User: The target is a LAGLIDADG domain-containing homing endonuclease protein from Micrococcales.

Target sequence: MLLDPQVPAISYLLGLLQTDGSHHGSLDGKGKVSIELAVRDLAVLQALQPHVPCYSSLRLRTRETNFSSASSTATLAFFNQSVRRELSTLGLPPGRKARTTAPVDQSLVSSRDYLRGLLDGDGSVGITARGYPFVSFITASEAMARHVESEIERVTGARRRCGRNTRDAVFNVMVANEPAAMLAAYCWSEQDISIPRKRASASQVAGWRPPPGRRFGAPRKLWTDAEDAVLHSGSVESVARLLNRTERSVAMRRWRAARALPTVDTGPSPETDYDQMT

Starting minibinder: MEELYERLEREIRQLLRDRGLDADVDVNMERSSSGRLEVEVDIEVRDPVDADVLAEVAEEIERFIEEVMRARA

Structure prediction before any mutation:
Amino acid sequence: MLLDPQVPAISYLLGLLQTDGSHHGSLDGKGKVSIELAVRDLAVLQALQPHVPCYSSLRLRTRETNFSSASSTATLAFFNQSVRRELSTLGLPPGRKARTTAPVDQSLVSSRDYLRGLLDGDGSVGITARGYPFVSFITASEAMARHVESEIERVTGARRRCGRNTRDAVFNVMVANEPAAMLAAYCWSEQDISIPRKRASASQVAGWRPPPGRRFGAPRKLWTDAEDAVLHSGSVESVARLLNRTERSVAMRRWRAARALPTVDTGPSPETDYDQMT
Amino acid sequence: MEELYERLEREIRQLLRDRGLDADVDVNMERSSSGRLEVEVDIEVRDPVDADVLAEVAEEIERFIEEVMRARA
Repeated sequence: MLLDPQVPAISYLLGLLQTDGSHHGSLDGKGKVSIELAVRDLAVLQALQPHVPCYSSLRLRTRETNFSSASSTATLAFFNQSVRRELSTLGLPPGRKARTTAPVDQSLVSSRDYLRGLLDGDGSVGITARGYPFVSFITASEAMARHVESEIERVTGARRRCGRNTRDAVFNVMVANEPAAMLAAYCWSEQDISIPRKRASASQVAGWRPPPGRRFGAPRKLWTDAEDAVLHSGSVESVARLLNRTERSVAMRRWRAARALPTVDTGPSPETDYDQMT
Repeated sequence: MEELYERLEREIRQLLRDRGLDADVDVNMERSSSGRLEVEVDIEVRDPVDADVLAEVAEEIERFIEEVMRARA
């Protein structure tokens, strides 16, 4: 087998191909696998090119059409029939439909590098204008949405379950605040092949700290050692009454304490007030 | 249209030579059904080149195409 999916660069490539890639042409004939990115992101394609186990081309295209400003893209492409057949068996067949894309068998890949490829491709990472850190992933595939949710739970402990939105028929899997910081730190490091601008945003998210004593939108009370001492003394309802806090505040504090997160109540999670375009 | 094509190709090849880049260049110019001129430049670089240099080349080509299109508008 020419592709070794266990190699970190290949695991990442598979994730990126399943999100931003295309596979055209019959496996019995001429065909092409390609990834096209804005030219600002071409460095990741250059980093991937030596890992492709066949001839590959890297092309720049500058176009001006439809009265828009001229713009440029970069495309990494490869054509080898054996590699294309291997990709098909790994979950990238020709003519793949977005709704039916399934995650690569996790026993075959580095799950961390594969997840980074998915997030670089169809994900977004950053801090909203209101100061909320986030990581999100948009997909038409339910199987892929469930996979990313499972990975978020495995890495951060945060349980997410989203439904297919009715307007666009896609899933938007998102975490915010401490889980977003944890996920960003897990997926992106300086030594990994990744899209540099997303790695920079991920570093910013990974370093995010909740403001001391501050609650977005409304004032909040910091948790004290005395309050923490009784946090598990009864039901969420009874502890909330005892401490003069909301049941949500108590439940969230128990969740954070179980995961050894900061004592500051971070308030509401970012919903969809970010301006992600990827 | 032949003069614009030749001018674009010549200028782009000169830009690449000035930077010491070995690349294939393909310039395509077509008129849409509305009569608007549409331009596409494809570059395939044969040797490893710093991504920052390639991005600068792309930006220079963008500006040059925009100048050509503005002059013809």

Reply: All structures and binding effects here are computed predictions, with no experimental measurement behind them.

User: The first step is Val39→Tyr/Val41→Ile, in the binder's second strand. These valines make backbone hydrogen bonds with target Glu64 and Thr62, respectively. Is this a gain-of-affinity pair?

Reply: No, predicted affinity falls sharply, and the starting design remains the current lead. No reliable bound arrangement emerges. Larger side chains may disturb the strand pairing, though either substitution could be responsible.

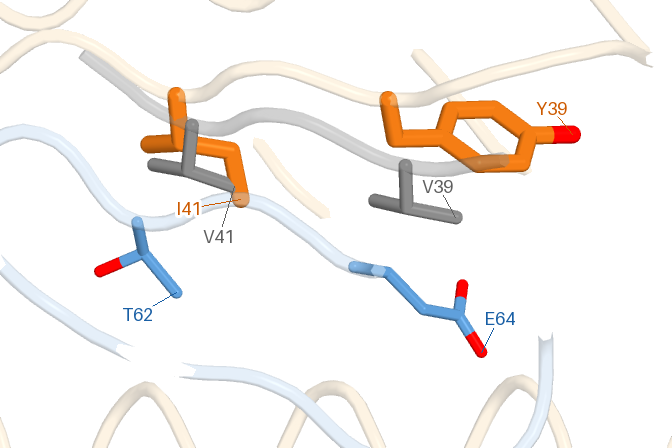
Val39→Tyr/Val41→Ile near target Thr62 and Glu64, with old side chains gray, new ones orange and target residues blue. In every panel, a dashed line is a polar contact in that particular model; the text counts only contacts that most of the models share.

User: Binder Asp42 forms a salt bridge with target Arg61 and touches Arg59. Binder Glu62, in the second helix, touches target Thr62, Ala70 and Ser71 and hydrogen-bonds to Ser72. With Asp42→Tyr/Glu62→Tyr, does the binder hold on differently?

Reply: Yes, it is predicted to lose hold, so both are dropped. The tyrosines still touch target Arg61, Thr62 and Ala70, but the salt bridge and Ser72 bonds disappear. Aromatic packing seems a poor substitute for these polar interactions.

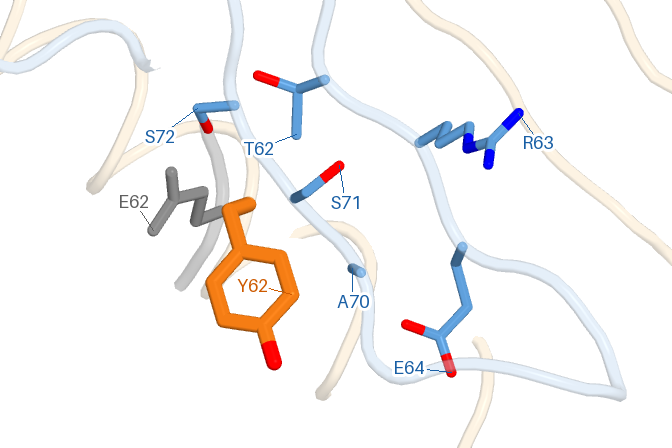
Glu62→Tyr beside target Thr62, Ala70, Ser71 and Ser72.

User: In that helix, Ala51 rests against target Leu42 and Ala43 and bonds through its backbone to Gln46, while Glu66 hydrogen-bonds to target Ala70's backbone. Is Ala51→Tyr/Glu66→Asn an upgrade?

Reply: No, a predicted downgrade, and the lead stands. Asn66 preserves its bond, but Tyr51 loses the one to target Gln46. The ring may be too bulky for this close approach between helices.

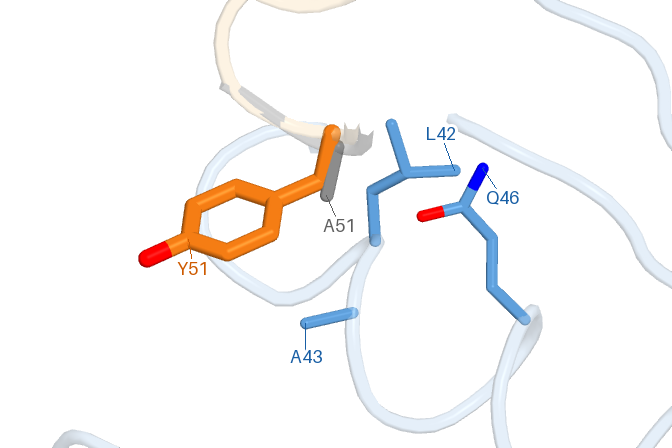
Ala51→Tyr beside target Leu42, Ala43 and Gln46.

User: Ala51→Ser/Ile61→Ser changes that alanine again, along with a helix residue lying against target Thr62. Does it give better affinity than the current lead?

Reply: No, computed affinity is about equal, and neither is kept. Both serines retain the old contacts, including the bond to target Gln46, suggesting that a small side chain fits at binder position 51.

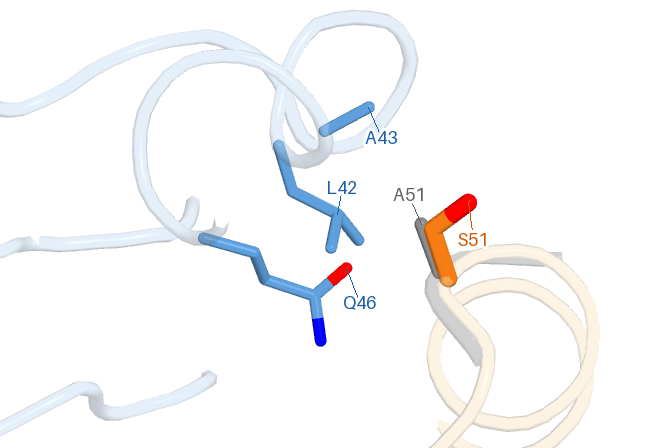
Ala51→Ser beside target Leu42, Ala43 and Gln46.

User: Binder Leu54 touches target Leu42 and Leu60, and binder Met69 touches target Glu64. Does Leu54→Ile/Met69→Lys weaken or strengthen the association?

Reply: It weakens it in the prediction, so the lead stays. Ile54 keeps both contacts and Lys69 gains a salt bridge with target Glu64, but binder Ala51 slips off target Leu42. Altered helix packing may outweigh the new charge pair.

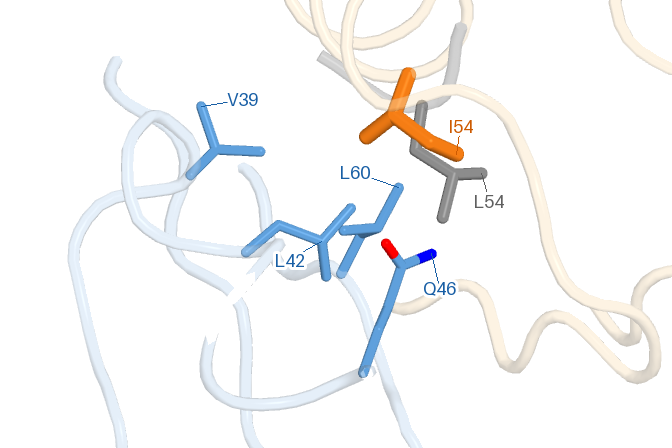
Leu54→Ile among target Val39, Leu42, Gln46 and Leu60.

User: Val41→Tyr/Glu66→Ala replaces the binder residues bonded to the backbones of target Thr62 and Ala70. Would you call the result stronger or weaker?

Reply: Much weaker, as modelled, with no dependable placement on the target, and it is discarded. Both enlargements of Val41 have now fared badly, hinting at limited room, although each came with another substitution.

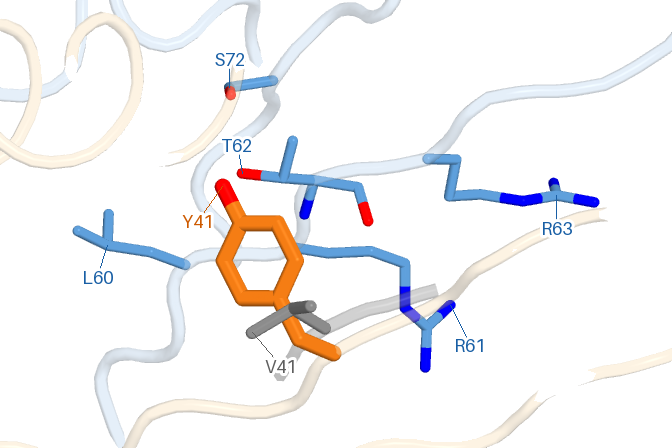
Val41→Tyr, laid onto the earlier design's pose, near target Leu60, Thr62 and Ser72.

User: Binder Arg36, early in the second strand, forms a salt bridge with target Glu64 and touches Asn66 and Phe67. Binder Ile61 touches target Thr62. Is Arg36→Gln/Ile61→Val a gain-of-affinity pair?

Reply: No, predicted affinity is essentially unchanged, as is the lead. Gln36 reaches only target Asn66, and Val61 still meets Thr62. The lost salt bridge may matter little, or be offset by a new one between binder Glu44 and target Arg59.

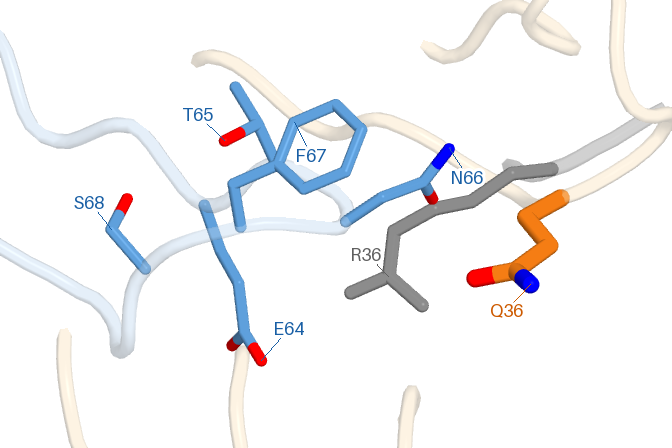
Arg36→Gln near target Glu64, Asn66 and Phe67.

User: Arg36→Leu/Ile43→Leu changes the same arginine, plus a strand residue paired with target Leu60's backbone. Does the binder hold on differently?

Reply: Not really; the predicted hold is as before, and neither is adopted. Leu36 lies against target Asn66 and Phe67, while Leu43 keeps the backbone bond and adds packing against Leu60. Lost polar contacts, including binder Glu40's salt bridge with target Arg63, may cancel any benefit.

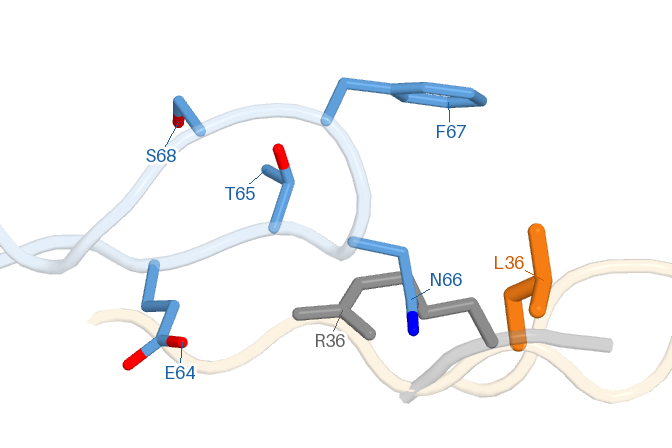
Arg36→Leu near target Glu64, Asn66 and Phe67.

User: Arg36→Asp/Glu44→Pro reverses that arginine's charge and replaces a glutamate that hydrogen-bonds to target Tyr55 and touches Arg59. Is it an upgrade?

Reply: No, more of a predicted sidegrade, so it is set aside. Asp36 only grazes target Asn66. Pro44 loses the Tyr55 bond, but binder Val45 now pairs with target Leu58's backbone, perhaps compensating.

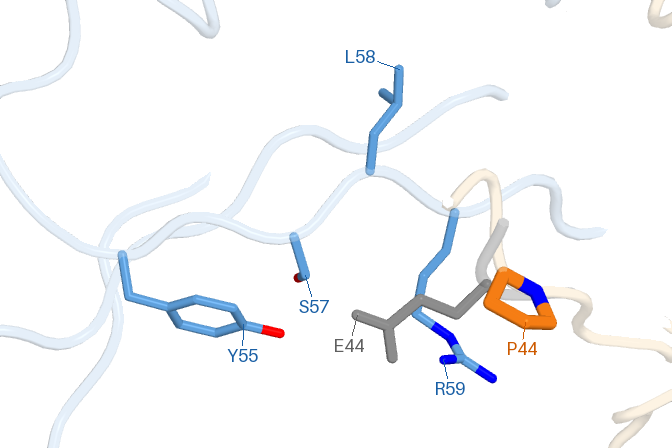
Glu44→Pro beside target Tyr55, Ser57, Leu58 and Arg59.

User: Ile43→Val/Ala51→Gln alters the binder residues bonded to target Leu60 and Gln46. Does it give better affinity than the current lead?

Reply: No, far poorer predicted affinity, and it is rejected. The complex is too uncertain to read contacts from. Glutamine may crowd position 51, as tyrosine seemed to, but shortening Ile43 could also hurt.

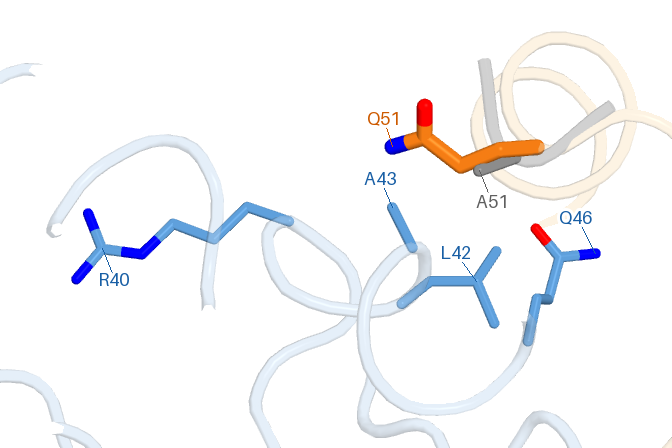
Ala51→Gln near target Arg40, Leu42, Ala43 and Gln46.

User: Binder Ile43 pairs with target Leu60's backbone, and binder Ala55, in the helix, scarcely reaches target Val39 and Leu42. Does Ile43→Leu/Ala55→Ile weaken or strengthen the association?

Reply: It greatly strengthens the predicted association, and this becomes the current lead. Leu43 adds packing against target Leu60, and Ile55 meets Val39, plausibly filling out a hydrophobic patch. Leu43 brought no net gain alongside Leu36, so Ile55 may matter more, but neither appears alone.

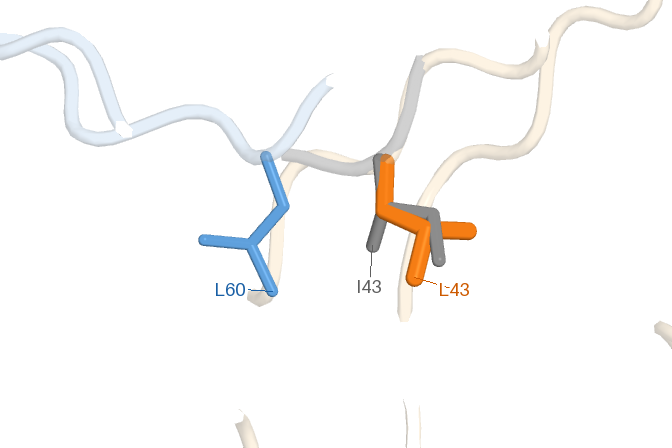
Ile43→Leu beside target Leu60.

User: In this lead, Val45 just brushes target Leu58, and Ile65 sits against target Thr62 and Ala70. Would Val45→Ile/Ile65→Gln make a stronger or weaker binder?

Reply: Weaker, by prediction, so the lead stands. Ile45 pairs with target Leu58's backbone and touches Leu60, but Gln65 loses Ala70. A polar side chain may suit this spot on the helix poorly.

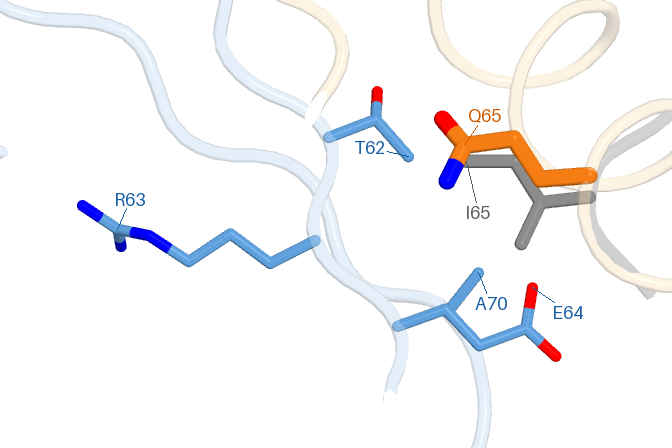
Ile65→Gln near target Thr62, Glu64 and Ala70.

User: Ile65→Val/Glu66→Ser shortens that isoleucine and its neighbor, both of which touch target Ala70. Is this a gain-of-affinity pair?

Reply: Yes, predicted affinity improves, and both join the current lead. Val65 keeps target Ala70 but leaves Thr62, while Ser66 only skims Glu64 and Ala70. The contacts do not explain the gain.

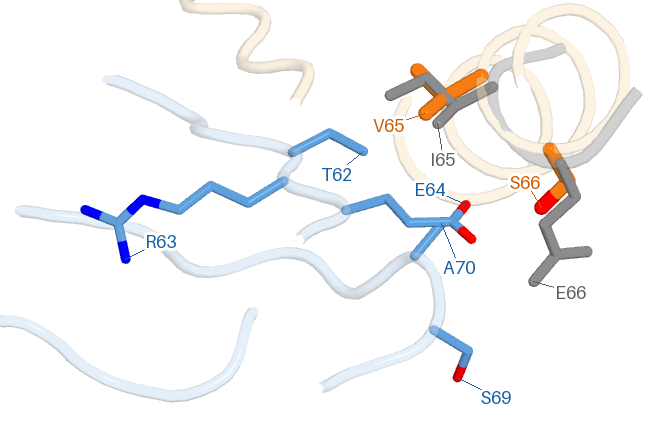
Ile65→Val/Glu66→Ser near target Thr62, Glu64 and Ala70.

User: Binder Leu37, in the strand, hardly touches target Glu64, and binder Asp50, in a loop, hardly touches target Gln46. With Leu37→Val/Asp50→Pro, does the binder hold on differently?

Reply: Yes, it is predicted to hold on better, making this the current lead. Val37 and binder Gly35 now hydrogen-bond through their backbones to target Asn66, while Pro50 remains peripheral. Valine favors strands and may extend the pairing, and proline may stiffen the loop; their shares cannot be separated.

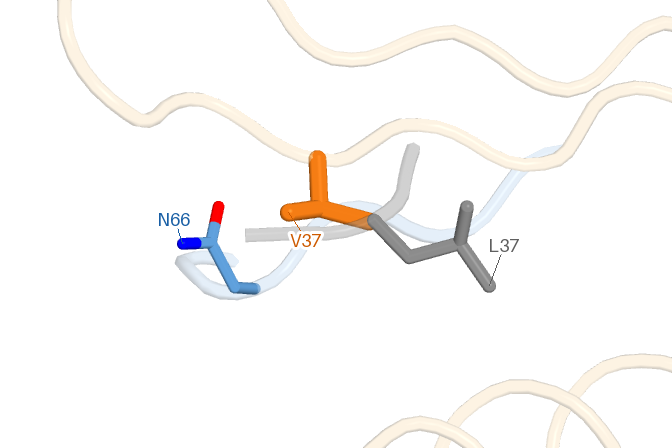
Leu37→Val beside target Asn66.

User: Binder Asp42 has a salt bridge with target Arg61, and binder Met69 lies along target Glu64, Thr65 and Asn66. Is Asp42→Glu/Met69→Phe an upgrade?

Reply: No, a computed sidegrade, and neither is kept. Glu42 switches its salt bridge to target Arg59, and Phe69 covers the same residues as methionine. Similar chemistry probably explains the similar result.

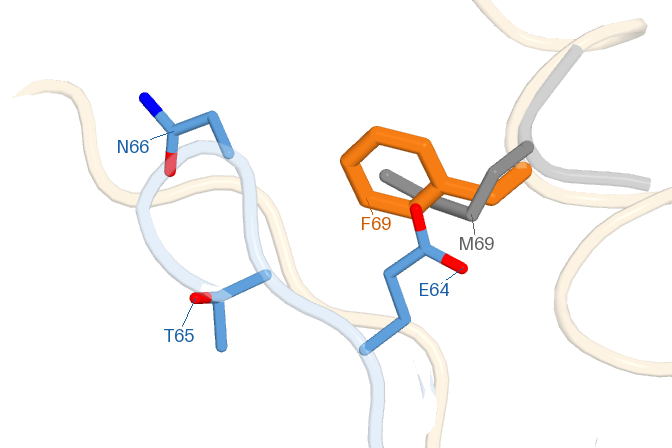
Met69→Phe beside target Glu64, Thr65 and Asn66.

User: Binder Glu38 forms a salt bridge with target Arg63 and touches Thr65, while Ile61 touches target Thr62. Does Glu38→Asp/Ile61→Thr give better affinity than the current lead?

Reply: No, poorer predicted affinity, so both are dropped. Thr61 keeps its contact, but Asp38 loses target Arg63, and binder Gly35 and Val37 each lose a backbone bond to target Asn66. Since position 61 accepted serine and valine, the shorter acid is the likelier cause.

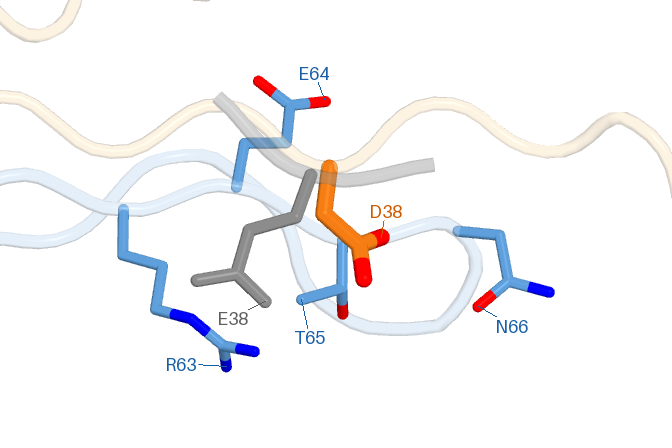
Glu38→Asp near target Arg63, Thr65 and Asn66.

User: Which design is best overall, and what does this target want?

Reply: The best carries Leu37→Val/Ile43→Leu/Asp50→Pro/Ala55→Ile/Ile65→Val/Glu66→Ser. It is predicted to bind far better than the starting design, with a confidently modelled interface.

Final sequence: MEELYERLEREIRQLLRDRGLDADVDVNMERSSSGRVEVEVDLEVRDPVPADVLIEVAEEIERFVSEVMRARA

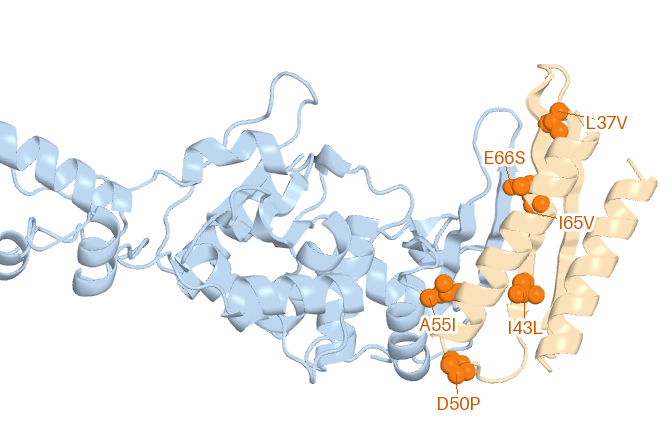
The whole final complex, with the target pale blue, the binder pale orange and side chains that differ from the start as orange spheres.

The predictions favor a binder strand whose Val37, Val39, Val41 and Leu43 pair with the backbones of target Asn66, Glu64, Thr62 and Leu60. Between them, acidic side chains at binder positions 38, 40 and 42 meet target Arg63 and Arg61, with glutamate's reach apparently useful at 38.

On the binder's helix, they favor a small residue at 51 and hydrophobic Leu54 and Ile55 against the patch formed by target Val39, Leu42 and Leu60. Farther along, binder Glu62 bonds to target Ser72, Val65 with Ser66 is the preferred pairing, and methionine or phenylalanine suits 69. Binder positions 36 and 61 appear tolerant.

Because every step pairs two substitutions, the warnings are inferences. The predictions argue against enlarging binder Val39, Val41 or Ala51, putting glutamine at 65, shortening Glu38, and trading the acids at 42 and 62 for aromatic rings.